Mutations in a minibinder designed against YbaB

Target, the conserved DNA-binding protein YbaB from Williamsia sterculiae: MVPSNRWDDMFAAVQAQRAELHRVSEIMQAATAEATSTDRLVGVTVDARGRLVDLRIDPLAARRHRADVLSTMIVELVAQADDAMQQRRDELIAATEELRPSWEDVR

Starting design, an 84-residue minibinder with three helices: MNLIERLWKLMEKLLKLVKEYREAKEKGEMTEEEEKELKKEIMKVFNELFEIFLKLVFPGGDSEELKKIIEEPMNQFEEFLEED

Folding the sequences together gives this model.
């Protein structure tokens, strides 16, 4: 719907900013990062909120390691995946700065 | 003031600006200069809301929840514009 007055530029600017909110939200909701142990027997995947969304443990890793060692490995892998996610967030920040709506030009 | 408190304060400021516009419009007392200044203030609020959104999402905030929170004042502002 189009406003009936001289606020059409404001209406368009709000819609553009809404589109950017949706774009950033969709990208962040889909963003993940992974880390894998050096022997590739354990892997983790985290999302942009730092939540663990996937954990892979090869049975060989479970046979080779006591539970406390495996737990420590997983915590370290989650930290590594979160560091990778931070790099992904930095890339997304750079992309959004180029597309940020400018309201200062609206008359 | 933390970012969440700043967010709510900006939403409150937006509602005050919208009310100011409605009151001036009903009285027929708004000049072009006053309207331009009000638009500038409203645009500044929306820009600051977007910046807070980014600052909350990028450390790991819930982007969908934050989007919905910021969309609410956008919705109210757009509905207000349509009432005219």
């Amino acid at each position: 719907m189009v406003p009936s007055n001289r606020w059409d530029d404001m209406f368009a600017a709000v819609q553009a900013q809404r589109a950017e909110l949706h774009r950033v939200s969709e990208i962040m909701q889909a963003a993940t990062a992974e880390a894998t142990s050096t022997d590739r027997l354990v892997g983790v995947t985290v999302d942009a909120r730092g939540r663990l969304v996937d954990l892979r443990i090869d049975p060989l890793a479970a046979r080779r390691h006591r539970a406390d060692v495996l737990s420590t490995m997983i915590v370290e892998l989650v930290a590594q995946a979160d560091d990778a996610m931070q790099q992904r967030r930095d890339e997304l920040i750079a992309a959004t700065e180029e597309l940020r709506p400018s309201w200062e030009d609206v008359r | 003031m933390n970012l969440i408190e700043r967010l709510w304060k900006l939403m409150e400021k937006l509602l005050k600006l919208v009310k100011e516009y409605r009151e001036a419009k009903e009285k027929g007392e708004m000049t072009e200069e006053e309207e331009k200044e009000l638009k500038k203030e409203i645009m500044k609020v929306f820009n600051e809301l977007f910046e807070i959104f980014l600052k909350l999402v990028f450390p790991g905030g819930d982007s969908e929840e934050l989007k919905k929170i910021i969309e609410e004042p956008m919705n109210q502002f757009e509905e207000f514009l349509e009432e005219d």

The site runs along a target helix, from Trp7 just before it through Met10, Phe11, Val14, Leu21 and Val24 to Met28, with polar residues such as Gln17 and Arg18 alongside. A second target segment contributes Arg89, Leu92 and Ile93, followed by a loop bearing Arg100 and Trp103. The binder meets this surface mainly through its second and third helices. All structures here are computed, and every statement about binding rests on a prediction for the interface, not on a measurement. Each mutant is made from, and compared with, the best design so far, called the working design.

P59Y is predicted to bind more tightly than the starting design. At the end of the binder's second helix, proline has no lasting contact with the target, whereas tyrosine lies against target Arg89 and Ile93. The ring plausibly helps by covering the isoleucine and the nonpolar stem of the arginine. The whole binder also shifts, bringing its Val57 against target Val24 and Ser25 while giving up salt bridges to target Arg6 and Asp9, so the benefit may not be purely local. This mutant becomes the working design.

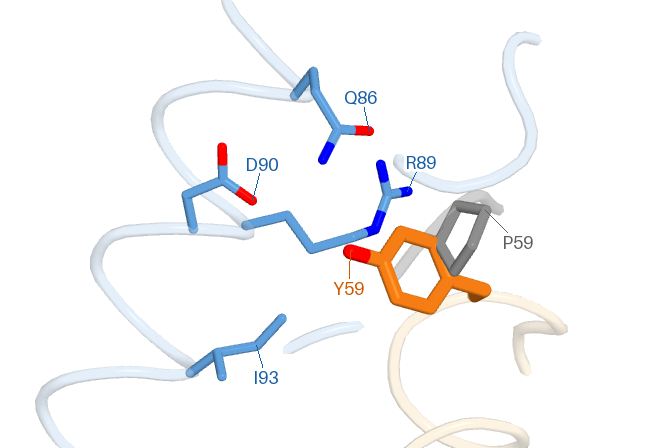
P59Y, with the old side chain in gray, the new one in orange, and target Gln86, Arg89, Asp90 and Ile93 in blue. Only one of the repeated predictions is pictured each time, with dashes for its possible hydrogen bonds; only those that persist from model to model count as bonds in the text.

K39I with N47M is predicted to bind far more weakly. In the working design, these second-helix positions provide a contact from Lys39 to target Trp7 and a hydrogen bond from Asn47 to target Gln17. The mutant cannot be placed reliably on the target. Methionine is a poor substitute for a hydrogen-bonding amide, but either mutation could be responsible.

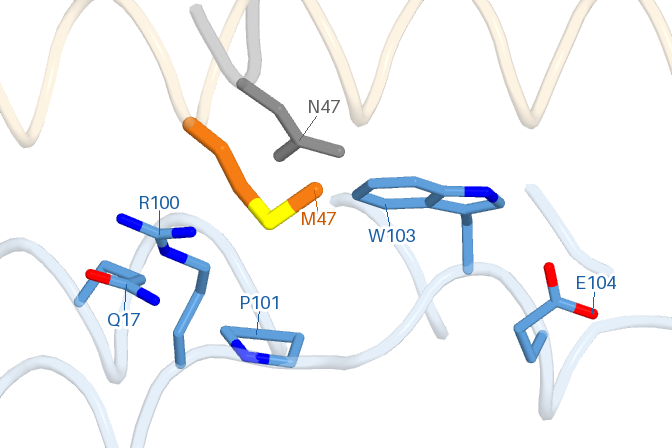
N47M near target Gln17, Arg100, Pro101 and Trp103.

With F53R, predicted binding weakens. Both side chains reach from the binder's second helix to target Leu21, but arginine brings a charge to a hydrophobic contact, which probably suits the leucine less well than an aromatic ring does. New contacts elsewhere, including a hydrogen bond from binder Glu78 to target Gln15, do not compensate.

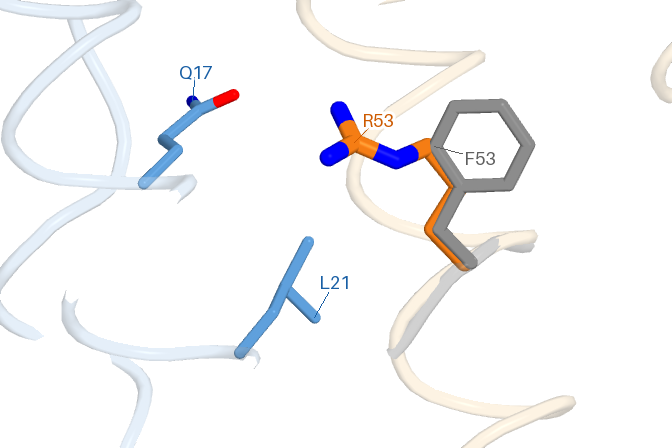
F53R beside target Gln17 and Leu21.

Y21F leaves predicted binding about the same and is not kept. Tyr21, in the binder's first helix, rests against target Trp7 and hydrogen bonds to it, while phenylalanine makes no persistent target contact. The interaction therefore appears dispensable.

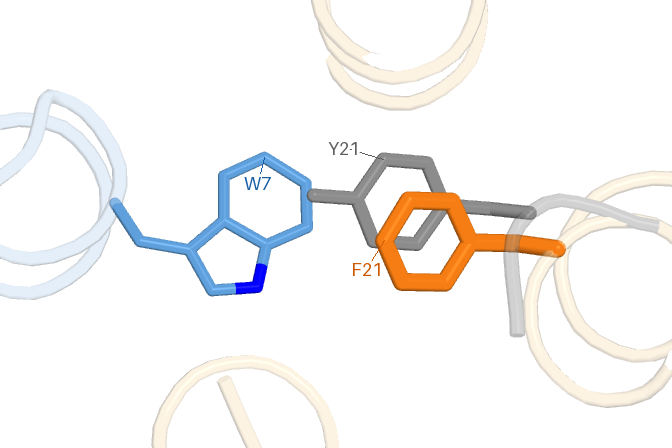
Y21F beside target Trp7.

The L81M mutant is expected to bind much more weakly. Leu81, near the end of the binder's third helix, sits among target Trp7, Phe11 and Val14, and with methionine the model finds no dependable arrangement of the complex. Both residues are hydrophobic, which suggests that leucine's branched, less flexible shape matters here.

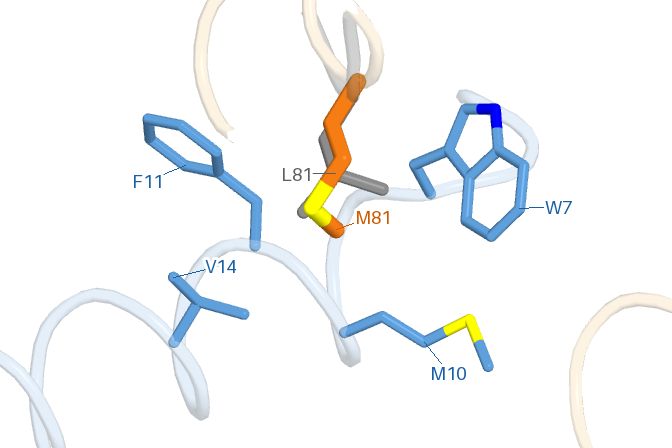
L81M among target Trp7, Met10, Phe11 and Val14.

D62V is predicted to bind more weakly. Asp62, in the loop between the binder's second and third helices, touches target Gln29, but the mutant's placement is too uncertain to assign contacts. A branched nonpolar residue may be a poor match for that polar neighbor or for the turn of the loop.

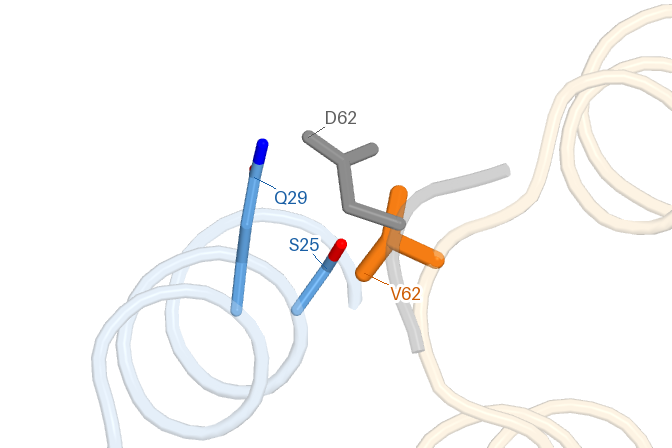
D62V near target Ser25 and Gln29.

E82I makes no appreciable difference to predicted binding. Glutamate and isoleucine both touch target Phe11 from the end of the binder's third helix. Making this contact more hydrophobic seems to add nothing, and the working design stands.

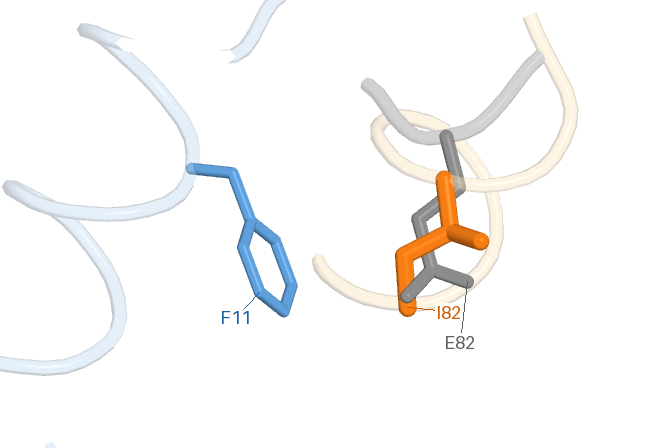
E82I beside target Phe11.

For L81V, the prediction is far weaker binding. No trustworthy complex emerges to compare with leucine's contacts to target Trp7, Phe11 and Val14. Valine is branched but shorter, and may not reach across this patch. Taken with the methionine mutant, it points to a need for the proper length as well as shape.

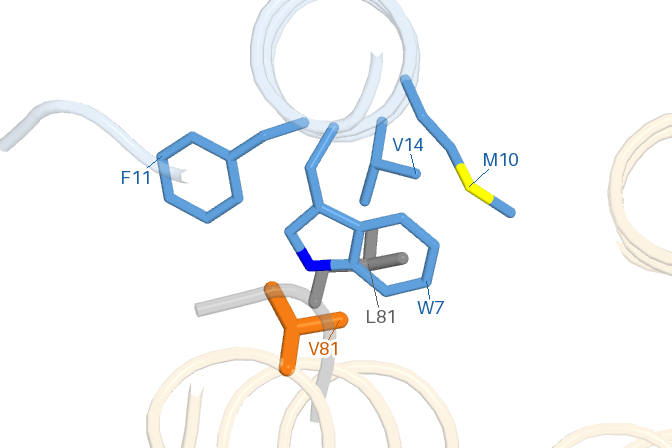
L81V with target Trp7, Met10, Phe11 and Val14.

Y59Q is predicted to bind far more weakly. The tyrosine that covers target Arg89 and Ile93 gives way to a flexible amide, and the binder's position becomes uncertain. This supports the inference that the site benefits from the broad aromatic ring, and not simply from the removal of the original proline.

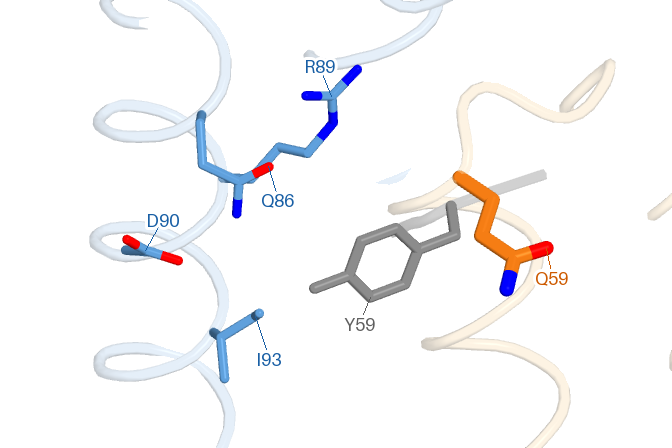
Y59Q facing target Gln86, Arg89, Asp90 and Ile93.

Together, E71R and L81E greatly weaken predicted binding. Binder Glu71 normally forms a salt bridge with target Arg18, so arginine would put like charges side by side. Glutamate in place of binder Leu81 would bring a charge to target Trp7, Phe11 and Val14. Either could be costly, but the mutant has no reliable modelled complex and the two effects cannot be separated.

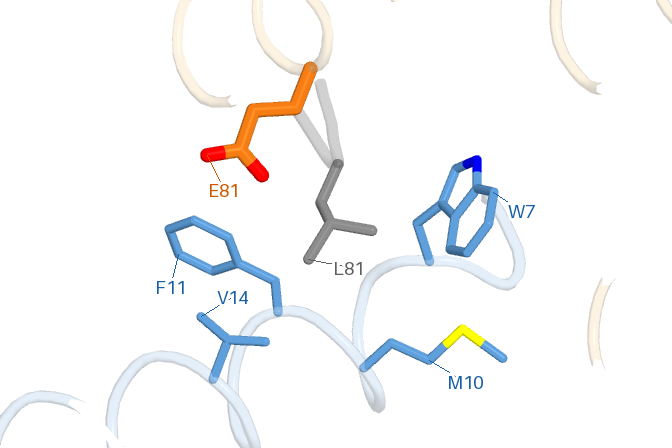
L81E, overlaid on the earlier design's pose, with target Trp7, Met10, Phe11 and Val14.

The binder is expected to bind much more weakly with V57E. Val57, late in its second helix, fits against target Val24 and Ser25, whereas the mutant settles into no well-defined position. A longer, charged side chain probably fits this close contact badly and would have to shed water next to the target's valine.

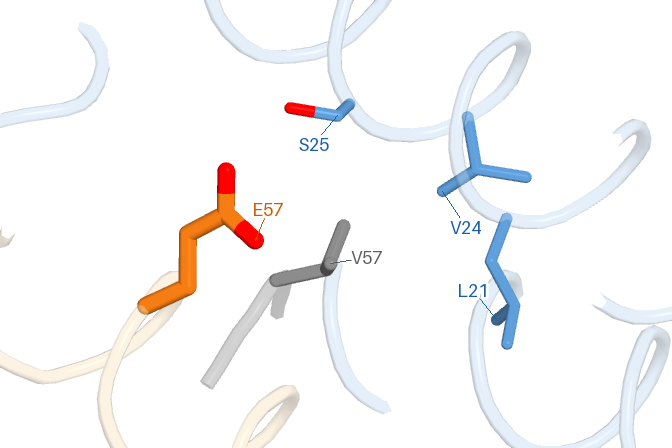
V57E near target Leu21, Val24 and Ser25.

L54V is predicted to bind more weakly. This second-helix position touches target Leu21 before and after the mutation, so the contacts alone do not explain the result. Valine's shorter reach and lower helix propensity are both possible causes.

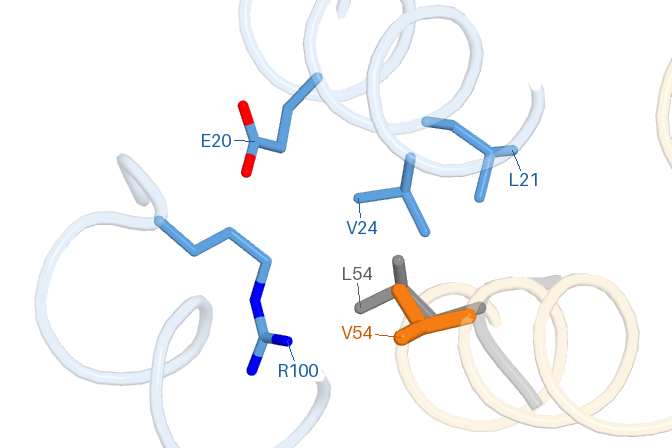
L54V among target Glu20, Leu21, Val24 and Arg100.

Combining Y59N with M74L gives a large drop in predicted binding. In the working design, Tyr59 meets target Arg89 and Ile93, and Met74 in the third helix meets target Arg18. The mutant's contacts cannot be read with any assurance. Losing the tyrosine ring could be enough, as Y59Q suggests, which leaves the effect of leucine at position 74 unknown.

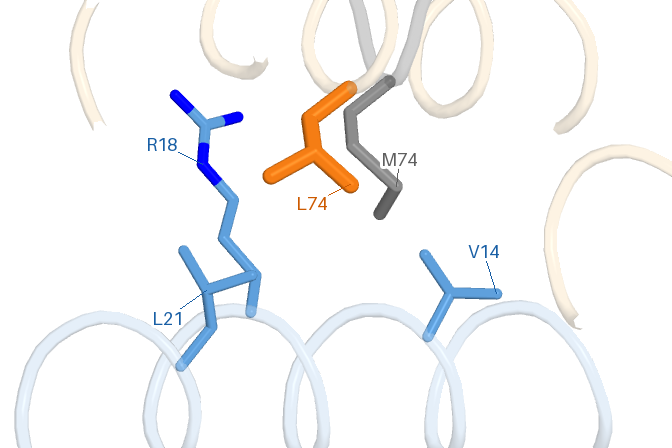
M74L near target Val14, Arg18 and Leu21.

M74Y is predicted to bind more tightly. Where methionine touches only target Arg18, tyrosine lies across target Val14, Gln17, Arg18 and Leu21 and hydrogen bonds to that glutamine. A ring with a polar tip seems well suited to this mixed stretch of the target helix. Elsewhere, binder Met43 gains contact with target Val14 as binder Glu78 and Leu81 lose it. M74Y joins P59Y in the working design.

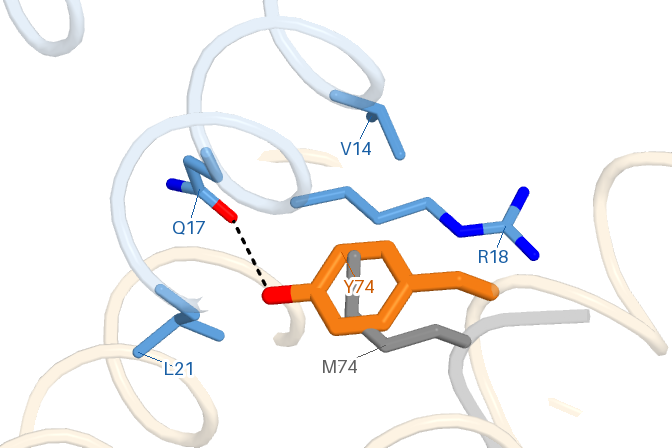
M74Y with target Val14, Gln17, Arg18 and Leu21.

The pair G61P and E82R tightens predicted binding. In the binder's loop, both glycine and proline only graze target Arg49, and at binder position 82 neither glutamate nor arginine now keeps a target contact. The interface thus offers no direct explanation. Proline may stiffen the loop, or arginine may change the charge balance of the binder's acidic tail, but neither can be credited alone. Both are carried forward.

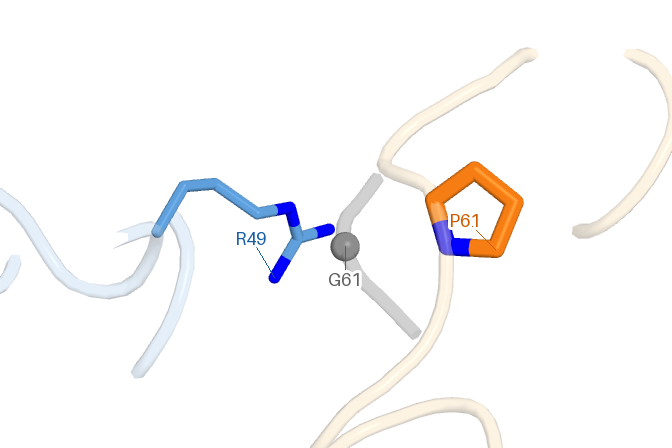
G61P near target Arg49.

M43V is predicted to bind far more weakly. From the binder's second helix, Met43 spans both parts of the site, touching target Met10, Ala13 and Val14 on one side and target Trp103 and Val106 on the other. Valine contacts only target Pro101, Ser102 and Val106, and binder Lys39 and Ile42 also come away from target Met10. The long methionine side chain probably bridges a gap that valine cannot.

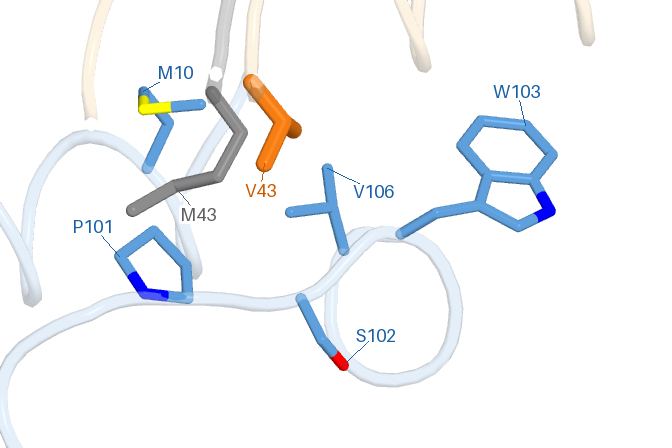
M43V, with the old binder overlaid on the new pose, near target Met10, Pro101, Ser102, Trp103 and Val106.

Weaker binding is predicted for V57S with L81M. Serine only brushes the region around target Val24 and Ser25 that valine covers, and binder Tyr74 loses its hydrogen bond to target Gln17. Methionine keeps leucine's contacts with target Trp7 and Phe11, so it can be accommodated in this background. Looser packing at binder position 57 is a likely cost, although the earlier result for L81M alone means that methionine may also contribute.

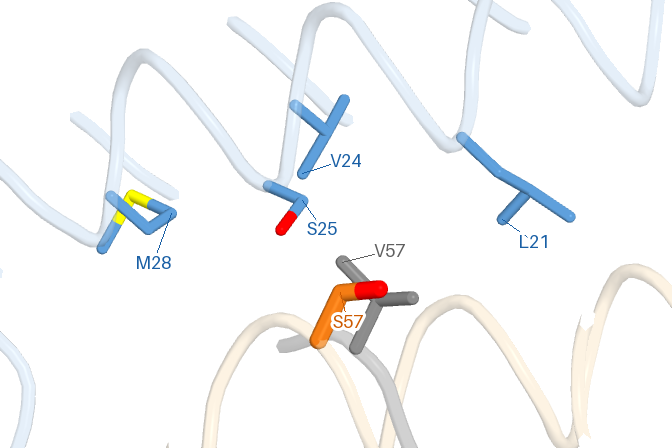
V57S facing target Leu21, Val24, Ser25 and Met28.

E51D with F58L is predicted to bind more tightly. Both lie in the binder's second helix. Aspartate retains the salt bridge to target Arg100 and also nestles against that residue. Leucine retains phenylalanine's contacts with target Val24, Met28, Arg89, Leu92 and Ile93, including a backbone hydrogen bond to the arginine. The smaller side chains may let the helix settle nearer the target's loop, since binder Lys40, Met43 and Asn47 gain contacts with target Trp103, Pro101 and Arg100, respectively. Binder Tyr74 loses its hydrogen bond to target Gln17, so that bond appears not to be essential. The mutations are kept together, their separate contributions unknown.

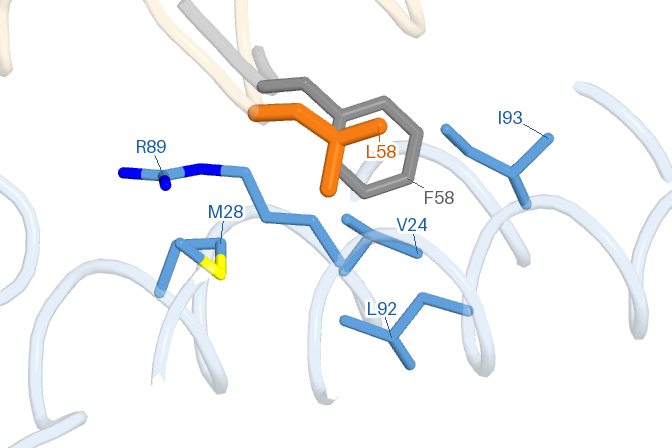
F58L among target Val24, Met28, Arg89, Leu92 and Ile93.

With K36E, predicted binding is essentially unchanged. Lys36, early in the binder's second helix, has no sustained target contact, and glutamate only skims target Arg107. A salt bridge appears between binder Glu35 and target Arg6, but charge pairs at this edge seem to add little. The mutation is not retained.

The best design overall is the one reached with E51D and F58L, which also carries P59Y, G61P, M74Y and E82R. It is predicted to bind far more tightly than the starting design, and its interface is modelled with confidence.

Final sequence: MNLIERLWKLMEKLLKLVKEYREAKEKGEMTEEEEKELKKEIMKVFNELFDIFLKLVLYGPDSEELKKIIEEPYNQFEEFLRED

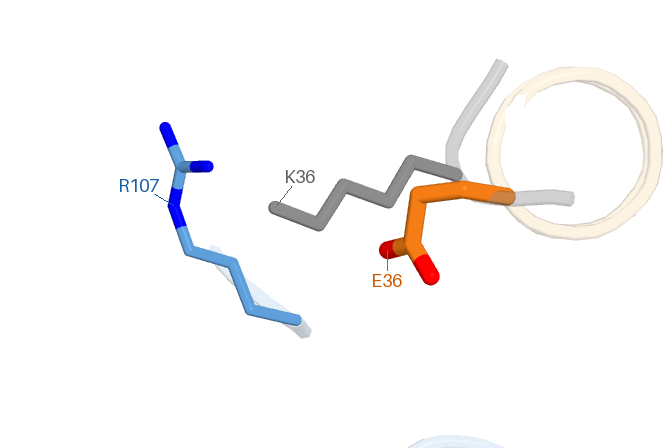
K36E near target Arg107.



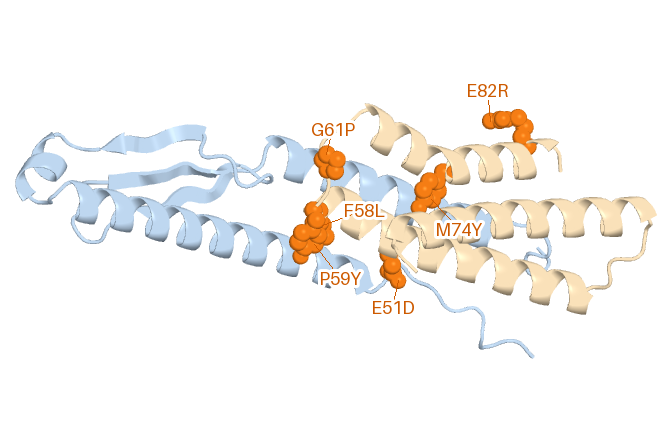
The whole final complex, with the target in pale blue, the binder in pale orange, and side chains that differ from the start as orange spheres.

Against this target, the predictions favor a long hydrophobic face spread over two binder helices. It calls for leucine at binder position 81 against target Trp7 and Phe11, a long methionine at 43 between the target's helix and its Trp103 loop, and nonpolar side chains at 53, 54 and 57 (phenylalanine, leucine and valine) over target Leu21 and Val24. Leucine suffices at binder position 58, between target Met28, Leu92 and Ile93. The best-isolated gains come from tyrosine at binder positions 59 and 74, where the ring can cover an arginine, target Arg89 or Arg18, together with its neighbors.

Around that face, the favored design keeps acidic residues at binder positions 51 and 71 opposite target Arg100 and Arg18, and polar residues at 47 and 62 opposite target Gln17 and Gln29, although only position 62 among these is tested alone. The predictions argue against putting charge into the hydrophobic face, shortening binder residues 43, 54 or 81 to valine, and exchanging the ring at 59 for an amide. They are largely indifferent to the single changes tried at the peripheral binder positions 21, 36 and 82.